The target was the flagellar protein FliS from Cellvibrionaceae, and the binder was a 114-residue nanobody, numbered sequentially along its chain. All structures and effects came from computational prediction, and none was measured.

Target sequence: MGVQQTQAAVSMAKAGDDISPHQVISLLLEGALERIHQAKRSLENSDQENFDLLVLKTIGILNGLRASLNFEQGGEIATNLDALYDYVAAQLQTAPDEDKLVEASALLSQVKSGWDGIAPSAN

Starting nanobody: QVQLVESGGGLVQAGGSLRLSCAASGSTLNPFVMGWYRQAPGKQRELVAAITSKGNTNYADSVKGRFTLSRDNAKNTVYLQMNSLKPEDTAVYYCNVEGPREYWGQGTQVTVSS

Modelled complex:
């Protein structure tokens, strides 16, 4: 996966409050992973109300990641990321269990690792 | 700067209604989830209601059927209609906005008297 094409795929992310576009995406990925971890703990503790909230928040972040994609300049990489985010959101919307949370965490961790390896000043 | 403008709190008698609103300033917020939490004296802050930009909602069990959350994406504004209010709904209500970062309002007091 090319570094410059990956950065182009998410160049539509907007900076806010003194954070770079690259940091916006990094924070979104980190936020989703943290909420998945918290959701796993809530499931273990039979805290259904907090579990449902954390799942909703995770889906919200995934929608934001999809909205940040630039399909015109990102091409196939943007399309692949969109499909991955859509898949994860769909898995979380349908009676999520520990296996679905583990898969979601693994997939998003791979994206975050690739994203964090890119220079922050791209685009 | 990020600003959350809360309004609609106040004093109301049990059985009454209030409507809270919270406007998040700046499209740079990119708010994915907006909602309300509350904190009564001596208690932990708890979820009241949350809504995604696509309209998916989550309500605390204690308010289901009485409170309705709605969202105007064009204005980045969330509204909480609180009906059939009870003294136990008395709390400071905090607007919460989640985007790349999480933001909290300064809180608005809701007091329900018997």
């Amino acid at each position: 996966m090319g570094v410059q094409q990956t950065q182009a795929a998410v160049s539509m992310a907007k900076a806010g409050d003194d954070i770079s576009p690259h940091q916006v995406i990094s924070l979104l990925l980190e936020g989703a992973l943290e909420r998945i971890h918290q959701a796993k703990r809530s499931l273990e503790n039979s805290d259904q109300e907090n579990f449902d909230l954390l799942v909703l928040k995770t889906i919200g972040i995934l929608n934001g990641l999809r909205a940040s994609l630039n399909f015109e300049q990102g091409g196939e990489i943007a399309t692949n990321l969109d499909a991955l985010y859509d898949y994860v959101a769909a898995q979380l919307q349908t009676a999520p269990d520990e296996d679905k949370l583990v898969e979601a965490s693994a997939l998003l961790s791979q994206v975050k690792s690739g994203w964090d390896g890119i220079a922050p000043s791209a685009n | 700067q990020v600003q959350l403008v809360e309004s609609g709190g106040g004093l109301v008698q049990a059985g009454g209604s209030l409507r809270l609103s919270c406007a998040a300033s700046g499209s740079t917020l990119n708010p994915f989830v907006m909602g309300w939490y509350r904190q009564a004296p001596g208690k932990q802050r708890e979820l009241v209601a949350a809504i995604t930009s696509k309209g998916n909602t989550n309500y605390a069990d204690s308010v289901k059927g009485r409170f309705t959350l709605s969202r105007d994406n064009a204005k980045n504004t969330v509204y909480l209609q609180m009906n059939s209010l009870k003294p136990e709904d008395t709390a400071v209500y905090y607007c919460n906005v989640e985007g790349p970062r999480e933001y909290w309002g300064q809180g608005t007091q809701v007091t329900v008297s018997s």

The site was largely helical. FliS Leu28, Leu53, Leu56, Gly60 and Ile61 offered nonpolar surface, bordered by basic Arg35 and Lys57 and acidic Glu49 and Asp52. Each variant was compared with the template, the best design so far, which was initially the starting nanobody. All changes were in the binder.

## Variant 1

With p.Thr28Phe + p.Glu98Lys, predicted binding dropped sharply, and no reliable complex emerged. Thr28 in CDR1 had made no stable contact, whereas Glu98 in CDR3 had formed salt bridges with FliS Arg35 and Lys57. Lysine would probably be repelled by both.

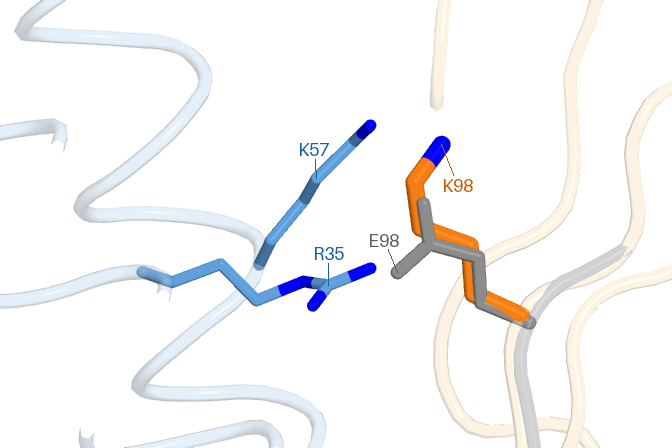
p.Glu98Lys overlaid on the template pose near FliS Arg35 and Lys57, with the old side chain gray, the new one orange and target residues blue. In every panel, a dashed line is a polar contact in that particular model; some don't hold up in repeat predictions, and the text doesn't count them.

## Variant 2

The p.Thr52Met + p.Asn58Tyr variant was predicted to bind far less strongly than the template, and its placement was uncertain. In CDR2, Thr52 had packed against FliS Leu56 and Gly60, and Asn58 against FliS Asp52. Either larger replacement may have fitted poorly.

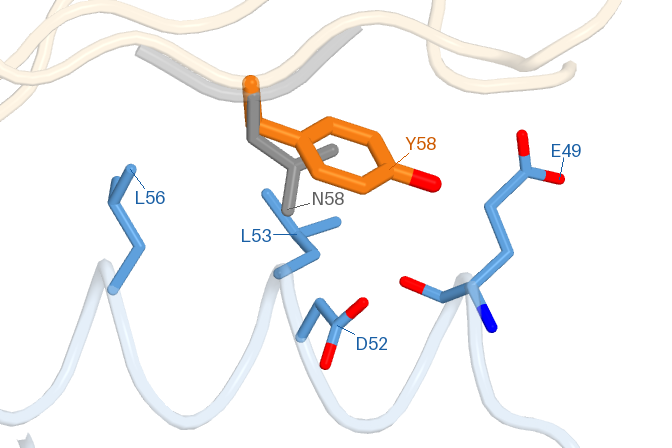
p.Asn58Tyr overlaid on the template pose near FliS Asp52, Leu53 and Leu56.

## Variant 3

In the model, p.Tyr59Phe + p.Pro100Ser made the binder hold less tightly, and the pose shifted. Position 59 in CDR2 lost a marginal contact with FliS Glu49. Pro100 in CDR3 had packed against FliS Leu28, whereas serine only grazed Val24 and Leu28, suggesting it was too small and polar for this patch.

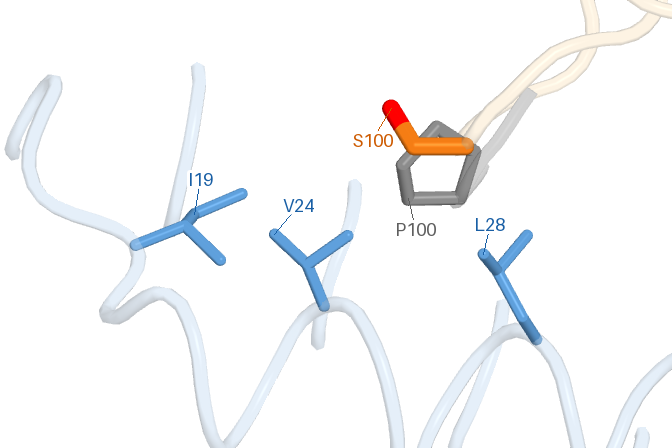
p.Pro100Ser with FliS Ile19, Val24 and Leu28.

## Variant 4

When p.Tyr59Trp + p.Glu98Arg + p.Arg101Tyr was modeled, the complex was severely destabilized and lacked a dependable pose. Tyr59 had been peripheral, and Arg101 in CDR3 had rested on FliS Ile19. Placing a positive charge at position 98, opposite FliS Arg35 and Lys57, was again a plausible cause.

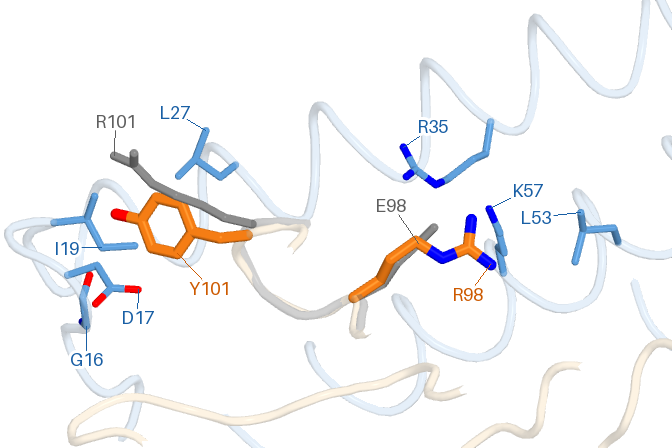
p.Glu98Arg and p.Arg101Tyr overlaid on the template pose near FliS Ile19, Arg35 and Lys57.

## Variant 5

The p.Val33Phe + p.Thr52Ser pair greatly compromised predicted affinity, leaving no credible pose. Val33 in CDR1 had packed against FliS Leu56 and Lys57. Its enlargement could not be separated from the loss of a methyl group at position 52, beside FliS Leu56 and Gly60.

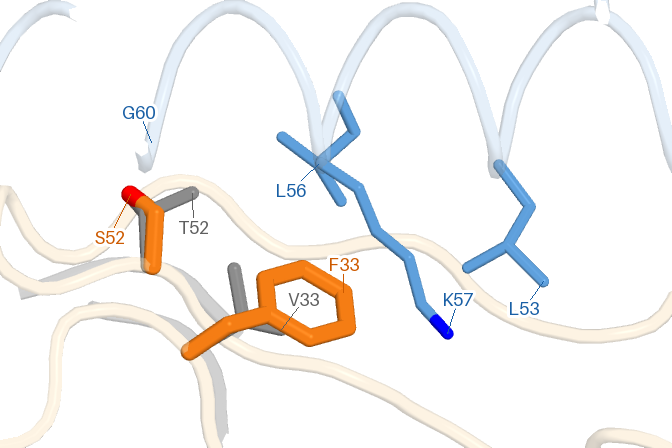
p.Val33Phe and p.Thr52Ser with FliS Leu56, Lys57 and Gly60.

## Variant 6

With p.Ser27Tyr + p.Thr52Tyr, computed binding fell steeply, and the binder could not be placed with confidence. Ser27 in CDR1 had lacked stable contacts. At position 52, an aromatic ring may have been too bulky against the helix at FliS Gly60.

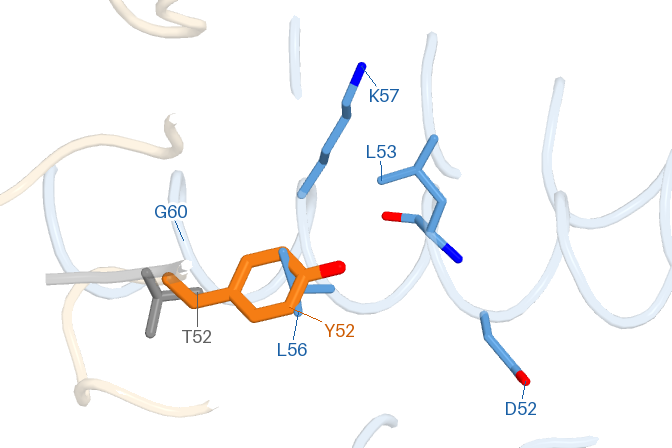
p.Thr52Tyr overlaid on the template pose near FliS Leu56 and Gly60.

## Variant 7

The p.Thr52Ile + p.Pro100Val variant was predicted to bind more strongly and became the template. Ile52 kept the contacts with FliS Leu56 and Gly60, while Val100 reached FliS Leu27 as well as Leu28. Binder Val33 lost its packing against FliS Leu56. Both branched, nonpolar replacements probably suited these hydrophobic surfaces, although neither was tested alone.

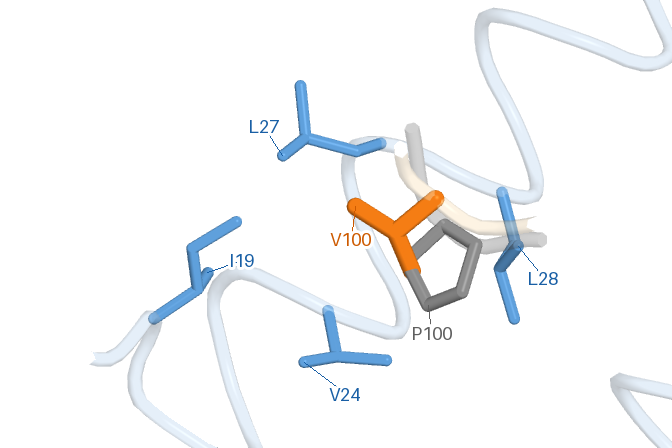
p.Pro100Val with FliS Val24, Leu27 and Leu28.

## Variant 8

In the model, p.Ile52Asp + p.Asn56Gly + p.Asn58His loosened binding greatly and shifted the pose. Binder Asp52 gave up the isoleucine's packing and only grazed FliS Leu56, as did Gly56 in CDR2. His58 gained a hydrogen bond to the FliS Glu49 backbone and packing against Leu53, but binder Glu102 displaced Glu98 as the partner of FliS Lys57. A charge facing nonpolar surface was probably costly.

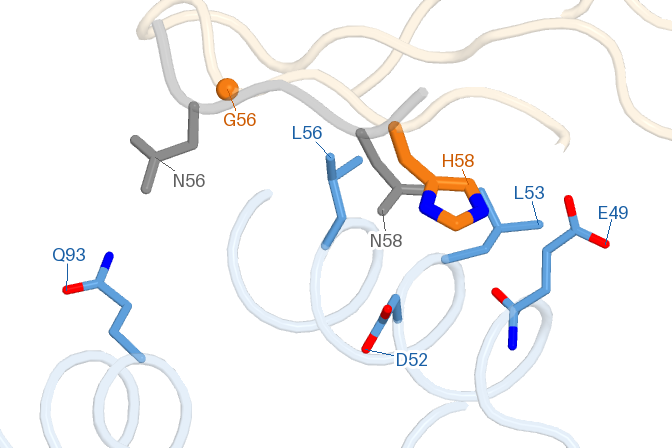
p.Asn58His and p.Asn56Gly with FliS Glu49, Asp52, Leu53 and Leu56.

## Variant 9

When p.Phe32Val + p.Thr57Tyr was modeled, the complex was strongly destabilized, with no reliable arrangement. Phe32 in CDR1 had packed against FliS Leu28, Gly60, Ile61 and Gly64, while Thr57 in CDR2 had only brushed FliS Leu56. The contacts did not establish which change was responsible.

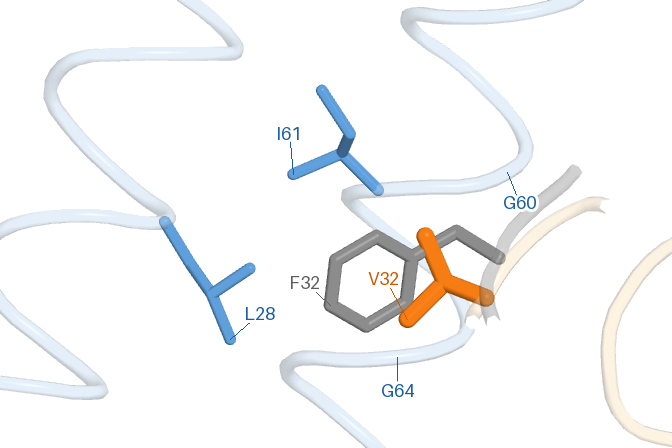
p.Phe32Val with FliS Leu28, Gly60, Ile61 and Gly64.

## Variant 10

The p.Val33Trp + p.Lys54Tyr + p.Asn58Leu combination reduced predicted affinity. Trp33 added packing against FliS Leu53, and Leu58 traded FliS Asp52 for Leu56. In CDR2, Tyr54 kept FliS Asn63, gained Ala67 and removed a positive charge near Arg66. However, the pose shifted, separating binder Ile52 from FliS Gly60 and binder Asp61 from FliS Glu49, which may have outweighed the new contacts.

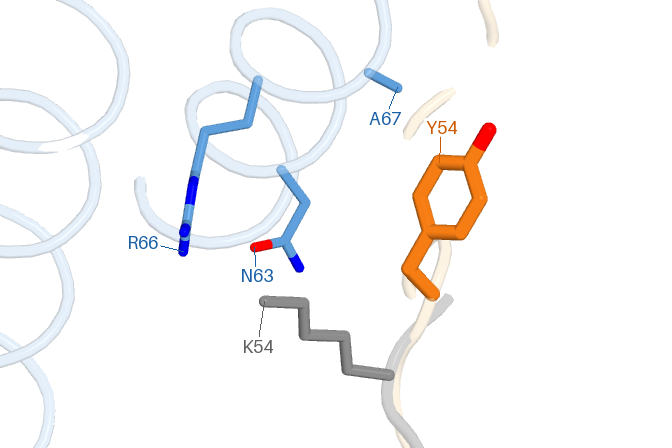
p.Lys54Tyr with FliS Asn63, Arg66 and Ala67.

## Variant 11

With p.Ile51Gln + p.Tyr59Ile, modeled binding dropped heavily, and no trustworthy pose remained. These CDR2 residues had only skimmed FliS Leu56 and Glu49, respectively, so contacts did not explain the loss. Ile51 usually faces the nanobody core, where glutamine might disturb loop support.

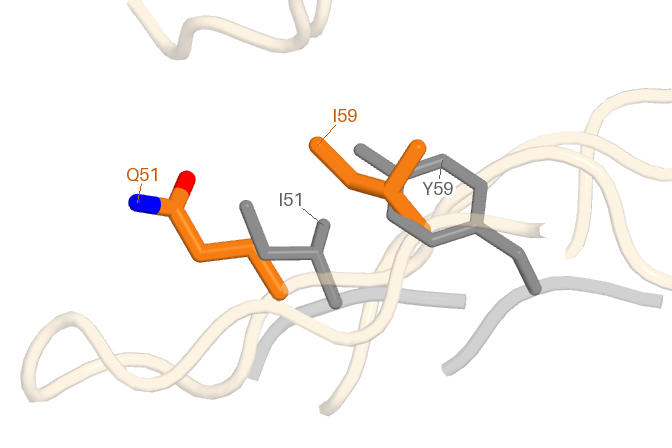
The binder changes p.Ile51Gln and p.Tyr59Ile, with no target residue close enough to draw.

## Variant 12

The p.Lys54Leu + p.Glu98Ile + p.Arg101Lys variant was predicted to bind much less strongly. Leu54 retained FliS Asn63, but Lys101 only grazed FliS Ile19, and binder Val100 lost FliS Leu28. Ile98 packed against FliS Lys57 and Ile61 but could not form salt bridges. Although binder Glu102 paired with FliS Arg35, this apparently did not replace the acid at position 98.

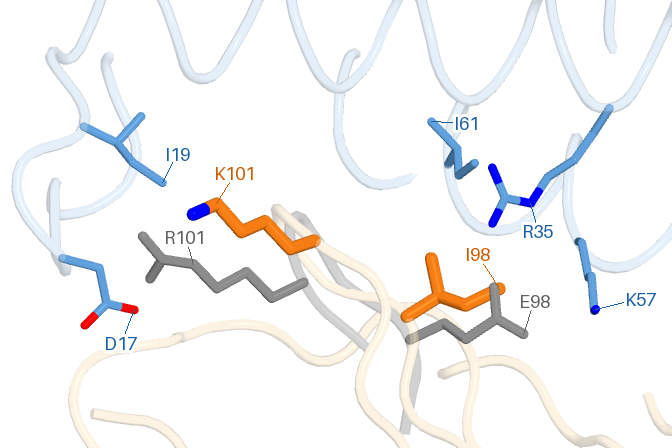
p.Glu98Ile and p.Arg101Lys with FliS Ile19, Arg35, Lys57 and Ile61.

## Variant 13

In the model, p.Ile52Val + p.Tyr59Arg weakened the binder's hold considerably. The shorter Val52 kept FliS Leu56 but lost Gly60, and Arg59 found no stable partner. The pose shifted, and new contacts with FliS Leu53 and Lys57 apparently did not offset losses at Leu28, Glu49 and Asp52.

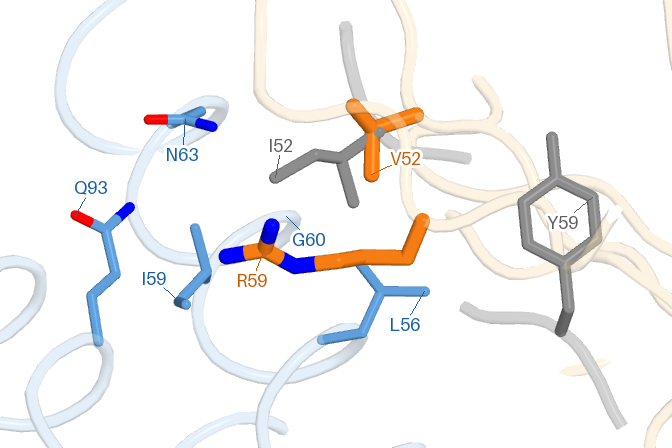
p.Ile52Val and p.Tyr59Arg with FliS Leu56, Ile59 and Gly60.

## Variant 14

When p.Phe32Tyr + p.Ser53Trp was modeled, the complex was destabilized and the pose moved. Tyr32 retained FliS Leu28, Gly60 and Ile61 but lost Gly64. Trp53 in CDR2, like the serine before it, made no stable contact, adding bulk without evident benefit.

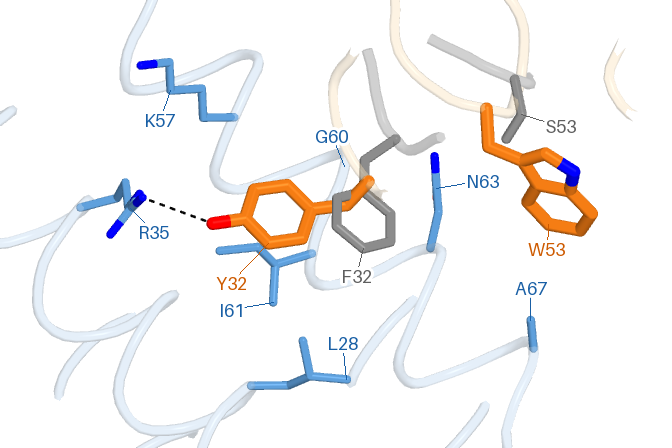
p.Phe32Tyr and p.Ser53Trp with FliS Leu28, Gly60, Ile61 and Asn63.

## Variant 15

The p.Ile52Ser + p.Asn58Phe pair severely compromised predicted affinity and altered the pose. Phe58 packed against FliS Glu49 as well as Asp52, and binder Val33 regained FliS Leu56. Ser52, however, lost FliS Gly60 and scarcely reached Leu56, again suggesting a need for isoleucine's nonpolar bulk.

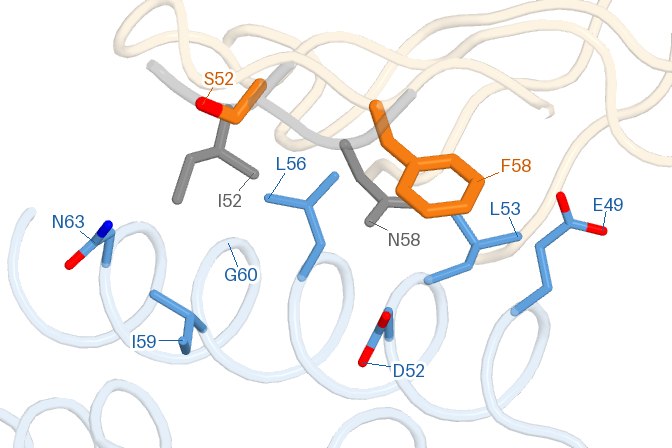
p.Asn58Phe and p.Ile52Ser with FliS Glu49, Asp52, Leu56 and Gly60.

## Variant 16

With p.Phe32Tyr + p.Asn58Arg, predicted binding held roughly steady, and the template was kept. Tyr32 again lost FliS Gly64, while Arg58 added a salt bridge with FliS Asp52 and packing against Leu56. The effects may have cancelled, or both may have been small.

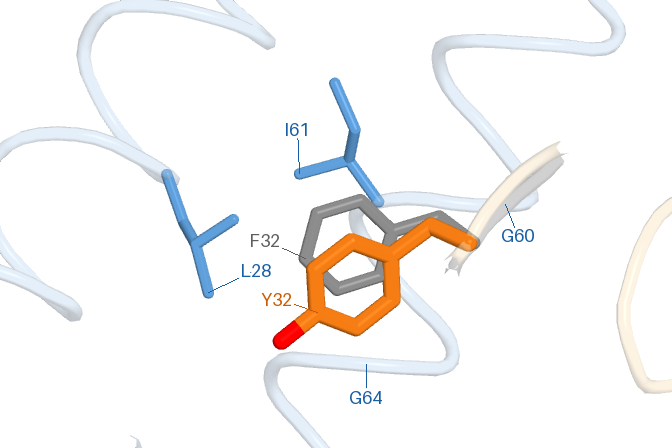
p.Phe32Tyr with FliS Leu28, Gly60, Ile61 and Gly64.

## Variant 17

The p.Phe32Ser + p.Asn58Leu variant was predicted to bind more strongly and became the template. Ser32 kept only FliS Gly60 and Ile61, so the aromatic ring was dispensable here. Leu58 added FliS Leu53 to its Asp52 contact, while binder Asp61 lost its backbone hydrogen bond with FliS Glu49. The leucine pairing plausibly helped, but Leu58 had also appeared in the poorer variant 10, where it sat differently.

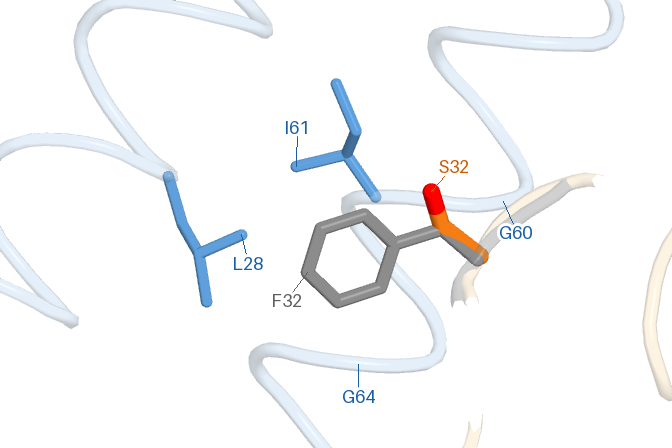
p.Phe32Ser with FliS Leu28, Gly60, Ile61 and Gly64.

## Variant 18

In the model, p.Ser32Pro + p.Lys54Asn + p.Gly99Ile tightened binding, and all three changes were kept. Pro32 preserved packing against FliS Gly60 and Ile61. Asn54 only brushed FliS Asn63 but removed the positive charge near Arg66. In CDR3, Gly99 had grazed FliS Leu28, whereas Ile99 packed against Ala15 in a target loop. Binder Ser27 also met FliS Ala15, and both Ser27 and Thr28 hydrogen-bonded to the FliS Lys14 backbone. Loop engagement and reduced repulsion may both have contributed.

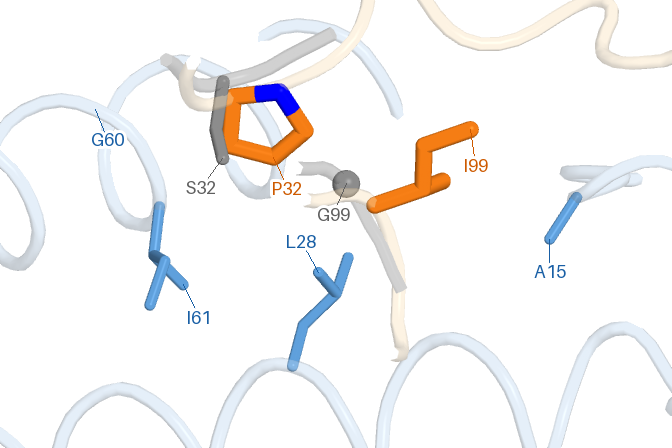
p.Ser32Pro and p.Gly99Ile with FliS Ala15, Gly60 and Ile61.

## Interface requirements

Variant 18 was the best design overall, with a confidently modeled interface and far stronger predicted binding than the starting nanobody. It carried p.Phe32Pro + p.Thr52Ile + p.Lys54Asn + p.Asn58Leu + p.Gly99Ile + p.Pro100Val.

Final sequence: QVQLVESGGGLVQAGGSLRLSCAASGSTLNPPVMGWYRQAPGKQRELVAAIISNGNTLYADSVKGRFTLSRDNAKNTVYLQMNSLKPEDTAVYYCNVEIVREYWGQGTQVTVSS

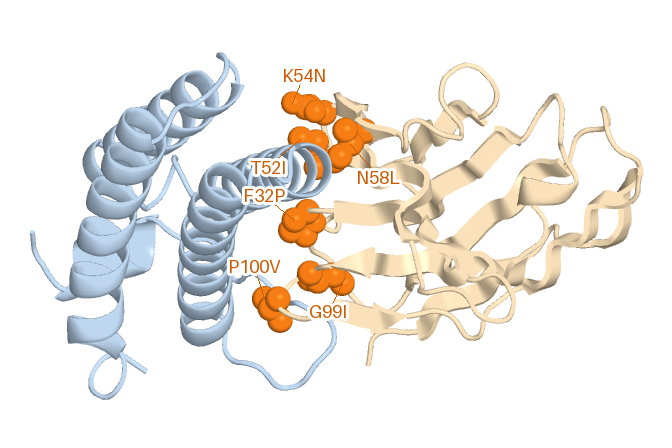
The final complex, with FliS pale blue, the binder pale orange and side chains differing from the start as orange spheres.

Because changes were always combined, individual preferences remained inferences. The predictions favored an acid at binder position 98, bridging FliS Arg35 and Lys57, together with compact nonpolar side chains on the helices. Binder Ile52 covered FliS Leu56, Ile59 and Gly60, and Leu58 met FliS Asp52 and Leu53. Binder Val100 packed against FliS Val24, Leu27 and Leu28, while proline sufficed at position 32, against FliS Gly60 and Ile61.

The favored design also held the FliS loop from Lys14 to Asp17. It did so through backbone and other hydrogen bonds from the binder's N-terminus and CDR1, packing of Ile99 against FliS Ala15, and polar contacts from Arg101 and Tyr103 to FliS Asp17.

The predictions disfavored basic or nonpolar replacements for binder Glu98, and smaller, charged, aromatic or long flexible residues in place of Ile52. Every variant that altered binder Tyr59, or introduced an aromatic residue at position 33 or 58, also fared worse.